# Fitting a helical minibinder to a VOC domain

A phenylalanine stands out from one strand of a VOC domain-containing protein from a Chloroflexota bacterium, offering its aromatic ring to any helix that lies across it. That ring sat at the heart of the site covered by a 67-residue minibinder. All the structures and binding effects described here were computed, and none was tested in an experiment.

The target sequence: MGINVTGINHVIVAVEDLEAGIETFGQTWGLELDHRSEIPEMGINAAYFNVGDAVLELVTPYDDSESNLLRKQLDRRGEGLYMFCVRVDDMAAAIADLRAKGCTVTDPIVTDEVQEAFVSPRNAHGVRMQLLQRLK

The starting binder: MTLAEQVLRAFQDFEAEAPPEDLDDLGVALMRVVFRSGHPKPPEVLIEAGRANPRLREPVARHIPFN

Folding the sequences together gives this model.
């Protein structure tokens, strides 16, 4: 049994200005804004758009502190794709298969609703890949 | 396994092979998982994991005080 990707769960895009990002994706691209959140403890403000069965998440730094990691990401790489999460139907099989193929993959984090794992960007052409399995 | 232990294990899987920027990014990603987990006290999970592995503290400590 190998990895079986069943869909895109979410895509995270880093933006300098959350309001500008909301205007771009909500008005220019016509996506439906689902909700916003402020998460000061993580240093981010976010906006969430439904795109079919997937979610586009825009994130911006909560503050301009040089210690804010999202601020540092924007300074280093600019705006753009931050993370790409795919759904899998069997997390254990996915992790084992990716490891057998030479990828660095975390053990899963298991919560009541999901399992999540992360893949080294070195194994995805620099893309931060996340795996997610929904637990009913 | 507790959520803190799971976070610690996930971080350790990268630690030996990843450059510093990738470890910082993983730290943020794990922090996000913890805050979305439904746990009643997410900062305490991250503090516990970061005390067990000081390298994890760097991306987390900017937002979660360690004493």
């Amino acid at each position: 049994m190998g990895i079986n990707v069943t869909g895109i769960n979410h895509v995270i895009v880093a933006v300098e200005d959350l309001e500008a990002g909301i205007e771009t994706f909500g008005q220019t691209w016509g996506l439906e804004l689902d909700h916003r959140s402020e998460i000061p403890e993580m240093g981010i403000n976010a906006a969430y758009f439904n795109v079919g069965d997937a979610v586009l998440e825009l994130v911006t730094p909560y503050d301009d502190s040089e210690s804010n990691l999202l601020r540092k990401q924007l300074d280093r790489r600019g705006e753009g794709l931050y993370m790409f999460c795919v759904r899998v139907d069997d997390m254990a099989a996915a992790i084992a298969d990716l490891r057998a193929k030479g990828c660095t993959v975390t053990d899963p984090i298991v919560t009541d609703e999901v399992q999540e794992a992360f893949v080294s960007p070195r194994n995805a052409h620099g893309v931060r890949m996340q795996l997610l399995q929904r637990l009913k | 396994m507790t959520l803190a232990e799971q976070v610690l294990r996930a971080f350790q899987d990268f630690e030996a092979e990843a450059p510093p920027e990738d470890l910082d990014d993983l730290g943020v990603a794990l922090m996000r998982v913890v805050f979305r987990s439904g746990h009643p006290k997410p900062p305490e999970v991250l503090i516990e994991a970061g005390r067990a592995n000081p390298r994890l503290r760097e991306p987390v400590a900017r937002h979660i005080p360690f004493n």

The binder's first helix ran along target residues Thr104 to Val110. Its second helix crossed the phenylalanine, Phe118, and reached the target's Met42 and Glu57, while its fourth helix met the loops carrying Met42 and Ser67. Each round applied one or more replacements to the template, meaning the best design so far.

## Round 1: Gln6Glu + Glu21Lys + Val28Ala

With Gln6Glu + Glu21Lys + Val28Ala, the binder was predicted to bind far more weakly, and the starting design remained the template. In that design, Gln6 on helix 1 lay against the target's Ile109 and hydrogen-bonded to the backbone of Val110. On helix 2, Glu21 grazed target Arg76 and Val28 rested on target Leu69.

The variant could not be placed reliably on the target, so its contacts were unknown. Glutamate lacks glutamine's hydrogen-bond donor, and lysine could repel Arg76, but no single replacement could be blamed.

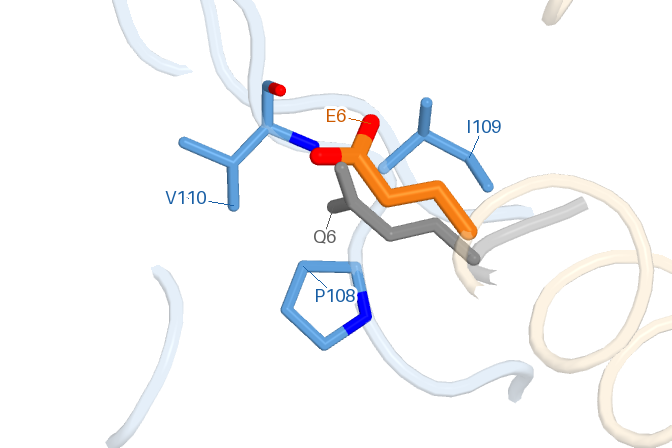
Gln6Glu overlaid on the earlier design's position, with the old side chain gray, the new one orange, and target residues Pro108, Ile109 and Val110 blue. Each close-up shows one of several predicted models, with close polar atoms joined by dashes; the discussion ignores those that don't recur across predictions.

## Round 2: Asp13Gln

Asp13Gln, on helix 1, gave a design predicted to bind more tightly, and it became the template. The aspartate had formed a salt bridge with the target's Arg99, but it also sat near the like charge of Asp107. Glutamine gave up the bridge, kept the contacts with Thr106 and the Asp107 backbone, and added a hydrogen bond to the Asp107 side chain. The binder's Arg9 also settled against Asp107. Turning a repulsion into a hydrogen bond probably outweighed the lost salt bridge.

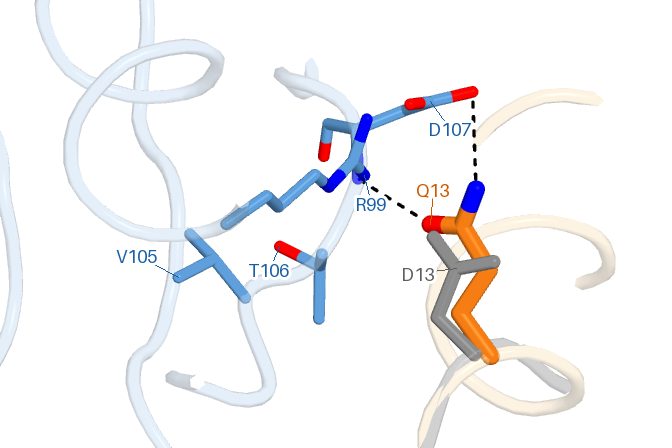
Asp13Gln beside target residues Arg99, Thr106 and Asp107.

## Round 3: Leu3Phe

The Leu3Phe variant was predicted to bind more weakly and was dropped. Near the start of helix 1, leucine had only brushed the target's Ile109, whereas phenylalanine pressed on both Ile109 and Thr111. Elsewhere, binder Glu21 gained contact with target Arg76, but Gln6 lost its hold on Ile109. The larger ring may have won its place at that neighbor's expense.

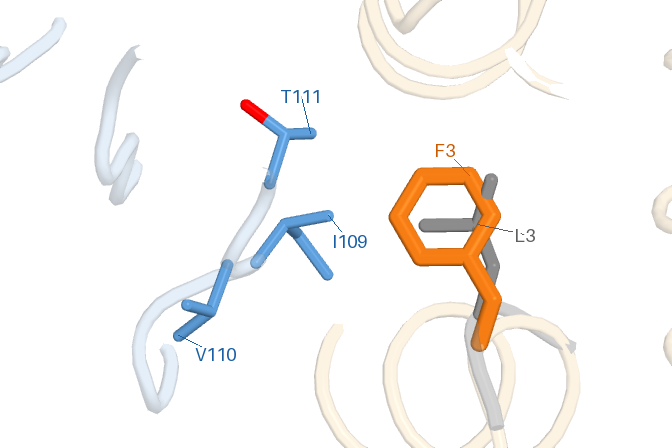
Leu3Phe next to target residues Ile109, Val110 and Thr111.

## Round 4: Phe14Leu + Pro59Val + His63Tyr

Together, Phe14Leu + Pro59Val + His63Tyr produced a binder predicted to bind far more tightly, and all three were carried forward. On helix 1, Leu14 kept the phenylalanine's contacts with target Thr104, Thr106 and Ser120 but fell short of Phe118 and Val119. On helix 4, Val59 skimmed target Leu69 as proline had, although valine generally suits the body of a helix better.

His63 had leaned on the target's Glu41 and Met42. Tyrosine instead lay against Met42, Gly43 and Asn68 and hydrogen-bonded to the Leu69 backbone. The binder's Arg62 also gained hydrogen bonds with Ser67, and its Ala10 met Ile109. Firmer anchoring of helix 4 was a plausible explanation, though the credit belonged to the set.

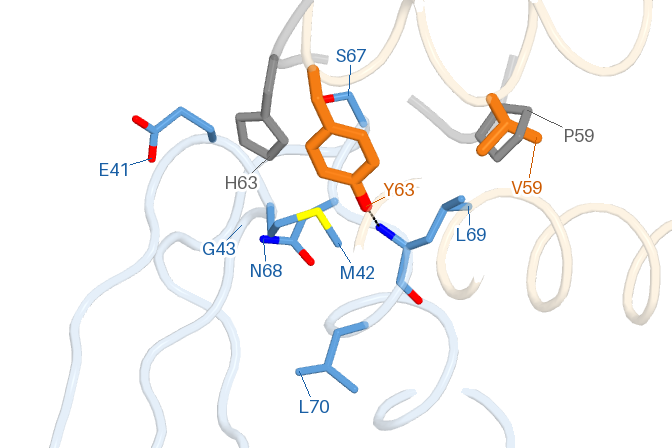
His63Tyr and Pro59Val with target residues including Met42, Gly43, Asn68 and Leu69.

## Round 5: Ala10Tyr + Arg32Tyr + Ser37Leu

After Ala10Tyr + Arg32Tyr + Ser37Leu, the design was predicted to bind far more weakly, so the template stood. Tyr10 on helix 1 extended to the target's Ala117 and Phe118. Tyr32 on helix 2 spread into a hydrophobic patch including Ile12, Ile39 and Ile44, exchanging arginine's salt bridge with Glu57 for a hydrogen bond. Leu37 touched target Thr111, as serine had.

Meanwhile, binder Leu14 lost Thr104 and Ser120, and binder Glu17 lost its hydrogen bond to Thr104. The added bulk may have levered helix 1 out of place, and the missing charge pair may also have mattered.

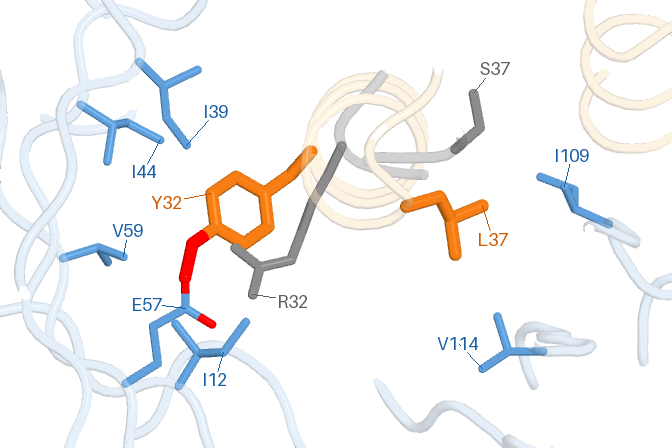
Arg32Tyr and Ser37Leu with target residues including Ile12, Ile44, Glu57 and Ile109.

## Round 6: Arg9Lys

Arg9Lys left predicted binding about the same, and the template kept its arginine. From helix 1, either side chain lay against the target's Asp107 and formed a salt bridge with it, so the shape of the positive group seemed unimportant.

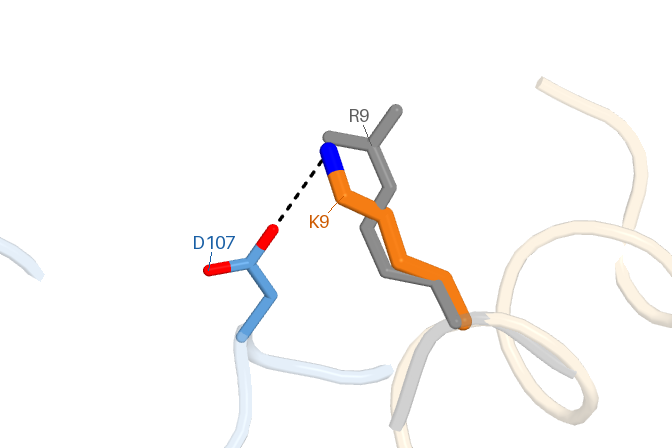
Arg9Lys facing target residue Asp107.

## Round 7: Val28Ala

On its own, Val28Ala gave a design predicted to bind about as tightly as the template, and it was not adopted. Valine on helix 2 had rested on the target's Leu69, while alanine only grazed Leu69 and Met42. That contact appeared dispensable. The result also cast suspicion on the two charge changes in round 1, although the template had changed since then.

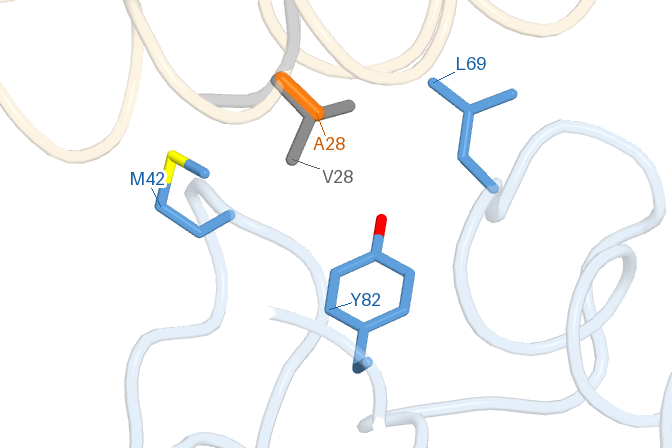
Val28Ala near target residues Met42, Leu69 and Tyr82.

## Round 8: Val33Thr

Predicted binding hardly moved with Val33Thr, so valine stayed. This helix 2 residue had touched the target's Ile109 and Phe118. Threonine, similar in shape but carrying a hydroxyl, kept Ile109, let go of Phe118 and hydrogen-bonded to Glu116. Binder Ala10 also lost contact with Ile109. The polar gain may have offset the nonpolar losses.

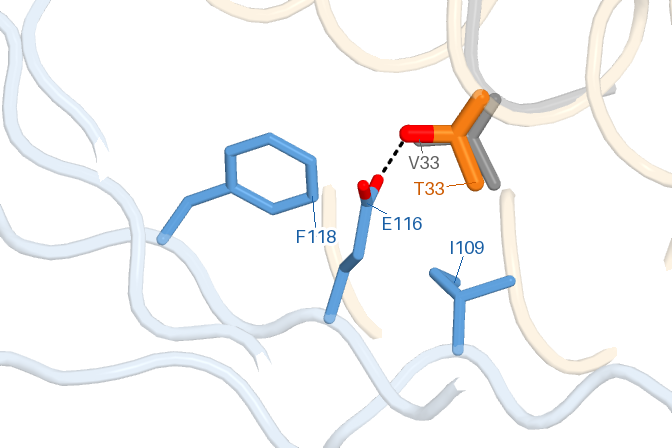
Val33Thr among target residues Ile109, Glu116 and Phe118.

## Round 9: Asp25Ala

With Asp25Ala on helix 2, the binder was predicted to bind more tightly, and this became the new template. Aspartate had formed a salt bridge with the target's Arg128. Alanine still touched that arginine and also nestled against Tyr82, while the binder's Asp22 took over the bridge. Binder Leu14 now reached Phe118 and Val119, although Val33 lost Phe118, and hydrogen bonds from Arg36 to target Tyr48 and from the Arg62 backbone to target Ser67 disappeared.

Burying a carboxylate means stripping away its water. Alanine plausibly avoided that cost while Arg128 kept an acidic partner.

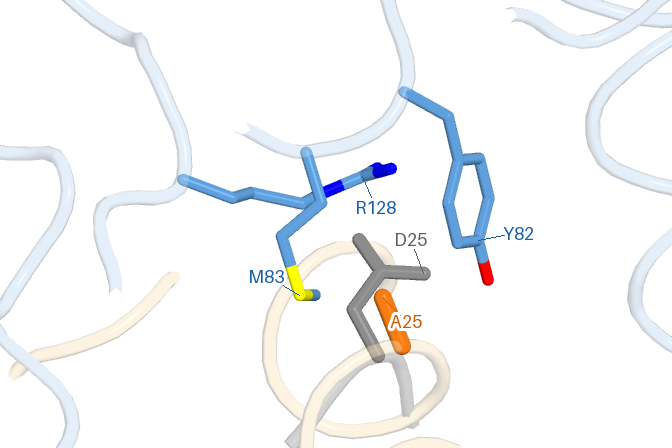
Asp25Ala beside target residues Tyr82, Met83 and Arg128.

## Round 10: Ala18Met + Arg32Gln + Tyr63Ser

The combination Ala18Met + Arg32Gln + Tyr63Ser was predicted to bind more weakly and was set aside. Met18, in the loop after helix 1, made fuller contact with the target's Pro121 than alanine had. Gln32 stayed on Met42 but lost arginine's hydrogen bond to Tyr48 and reduced the Glu57 salt bridge to a hydrogen bond. Ser63 only skimmed the loops that tyrosine had held. Either loss could have contributed, as could the vanished contacts of binder Glu17 with Thr104 and binder Leu30 with Ile109.

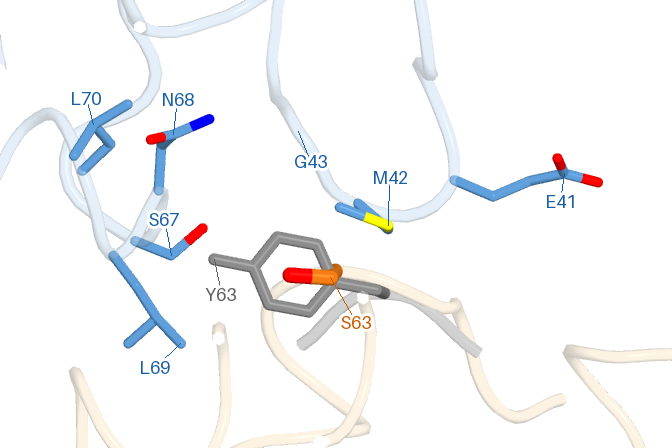
Tyr63Ser with target residues Glu41 to Gly43 and Ser67 to Leu70.

## Round 11: Leu30Lys

Leu30Lys yielded a binder predicted to bind far more weakly, and leucine was retained. In the middle of helix 2, it had sat against the target's Ile109 and Phe118. No trustworthy arrangement of the variant complex emerged, so the explanation rested on chemistry: a charged amine would probably be costly to bury against those hydrophobic side chains.

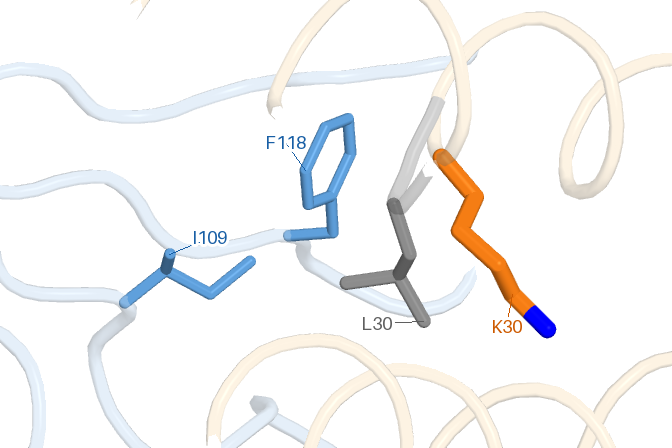
Leu30Lys with target residues Ile109 and Phe118.

## Round 12: Tyr63Glu

The design carrying Tyr63Glu was predicted to bind more weakly, leaving the template unchanged. Glutamate touched the target's Leu69 and hydrogen-bonded to the backbones of Gly43 and Leu69, but it gave up tyrosine's contact with Met42. Across the interface, binder Leu14 lost Thr104, Val119 and Ser120. New contacts, including a salt bridge from binder Asp24 to target Lys72, evidently did not compensate. In keeping with rounds 4 and 10, this suggested that position 63 benefited from having both a ring and a hydrogen bond.

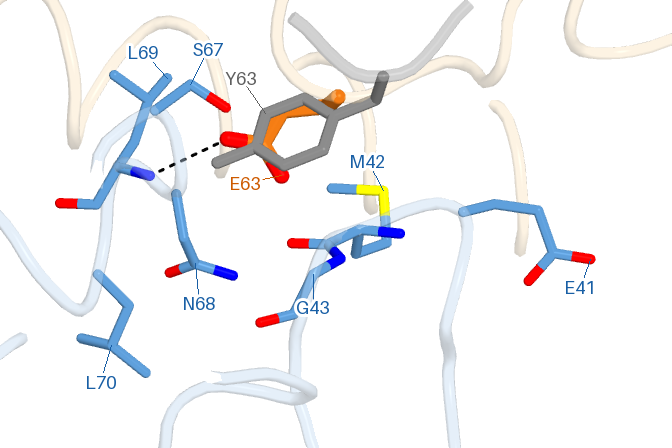
Tyr63Glu with target residues including Met42, Gly43 and Leu69.

## Round 13: Arg9Gln

Arg9Gln made no appreciable difference to predicted binding and was not kept. Glutamine remained against the target's Asp107, with a hydrogen bond in place of the salt bridge. Even the positive charge at this position appeared optional.

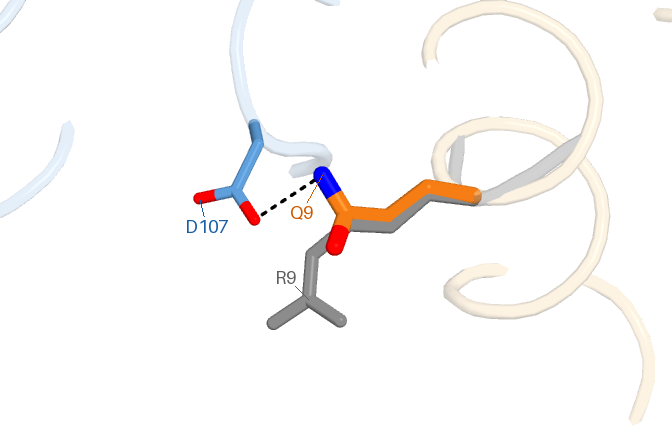
Arg9Gln facing target residue Asp107.

## Round 14: Arg9Tyr + Pro19Asp + Val28Trp

With Arg9Tyr + Pro19Asp + Val28Trp, the binder was predicted to bind about as tightly as before, and the template stayed. Tyr9 lost the link to Asp107 and found no lasting target partner. In the binder's loop, Asp19 traded proline's contact with target Arg122 for a salt bridge to Arg77. Trp28 left target Leu69 for Ile12, Met42, Ile44 and Tyr82 and hydrogen-bonded to the Met42 backbone, while binder Val59 also lost Leu69. Gains and losses may have canceled, or each may have been small.

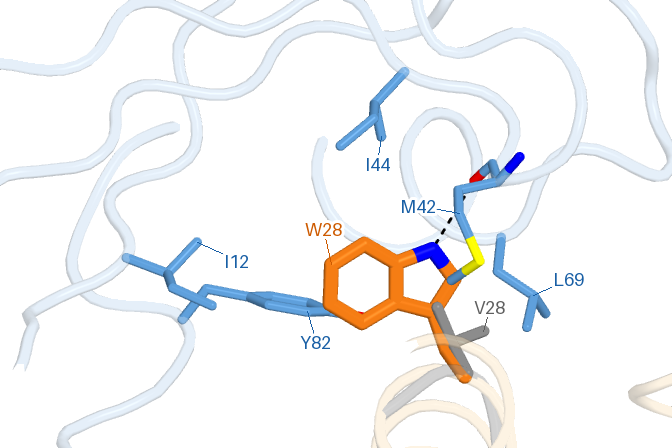
Val28Trp among target residues Ile12, Met42, Ile44, Leu69 and Tyr82.

## Round 15: Leu30Phe

Leu30Phe was roughly neutral for predicted binding, so leucine remained. The ring covered the same target residues, Ile109 and Phe118. Around it, binder Val33 regained Phe118 and Pro19 met Pro121, while helix 1 lost contacts with target Thr104 and Val119. Considered alongside the lysine variant, this implied that hydrophobic character mattered more here than exact shape.

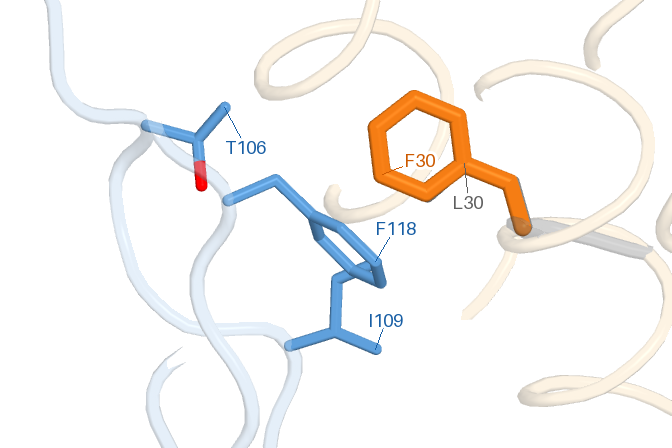
Leu30Phe beside target residues Thr106, Ile109 and Phe118.

## Round 16: Ala61Glu

Ala61Glu left predicted binding essentially unchanged and was not carried forward. Neither side chain at this helix 4 position made a consistent contact with the target, which probably explained why the added charge was tolerated.

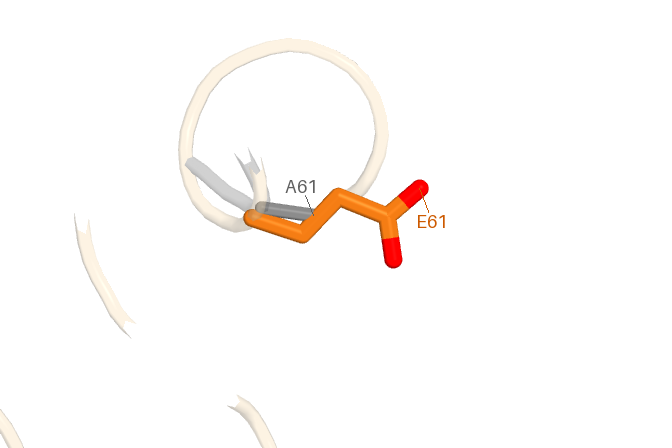
Ala61Glu, with no target residue close enough to be drawn.

## The final design

The best design was the template from round 9, carrying Asp13Gln + Phe14Leu + Asp25Ala + Pro59Val + His63Tyr. It was predicted to bind far more tightly than the starting binder, and its interface was modeled with confidence.

The final sequence: MTLAEQVLRAFQQLEAEAPPEDLDALGVALMRVVFRSGHPKPPEVLIEAGRANPRLREVVARYIPFN

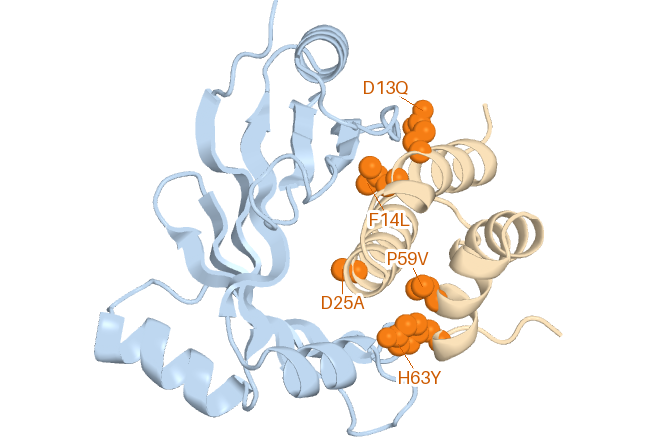
The whole final complex, with the target pale blue, the binder pale orange and the side chains that differ from the start as orange spheres.

## What this target wants from a binder

The predictions favored a hydrophobic center over the target's Ile109 and Phe118, supplied by binder Ala10, Leu14, Leu26, Ala29, Leu30 and Val33. Position 30 accepted leucine or phenylalanine but not lysine, while position 33 tolerated threonine.

Around that center, they favored a neutral hydrogen-bond donor at binder position 13, facing Asp107, and a small nonpolar residue at 25, with Asp22 available to pair with target Arg128. Tyrosine suited position 63, where it linked the target's Met42 to the Leu69 backbone. Arg32, paired with target Glu57, and Gln6, bonded to the Val110 backbone, looked worth keeping, although they were only ever replaced alongside other residues. Binder positions 9, 28 and 61 were more forgiving.

The predictions argued against acidic side chains at binder positions 13, 25 and 63, against phenylalanine at 3, and against enlarging positions 10 and 37 together with a tyrosine at 32. Extra contacts alone did not ensure tighter predicted binding, particularly when they came at the cost of the first helix's fit along the target.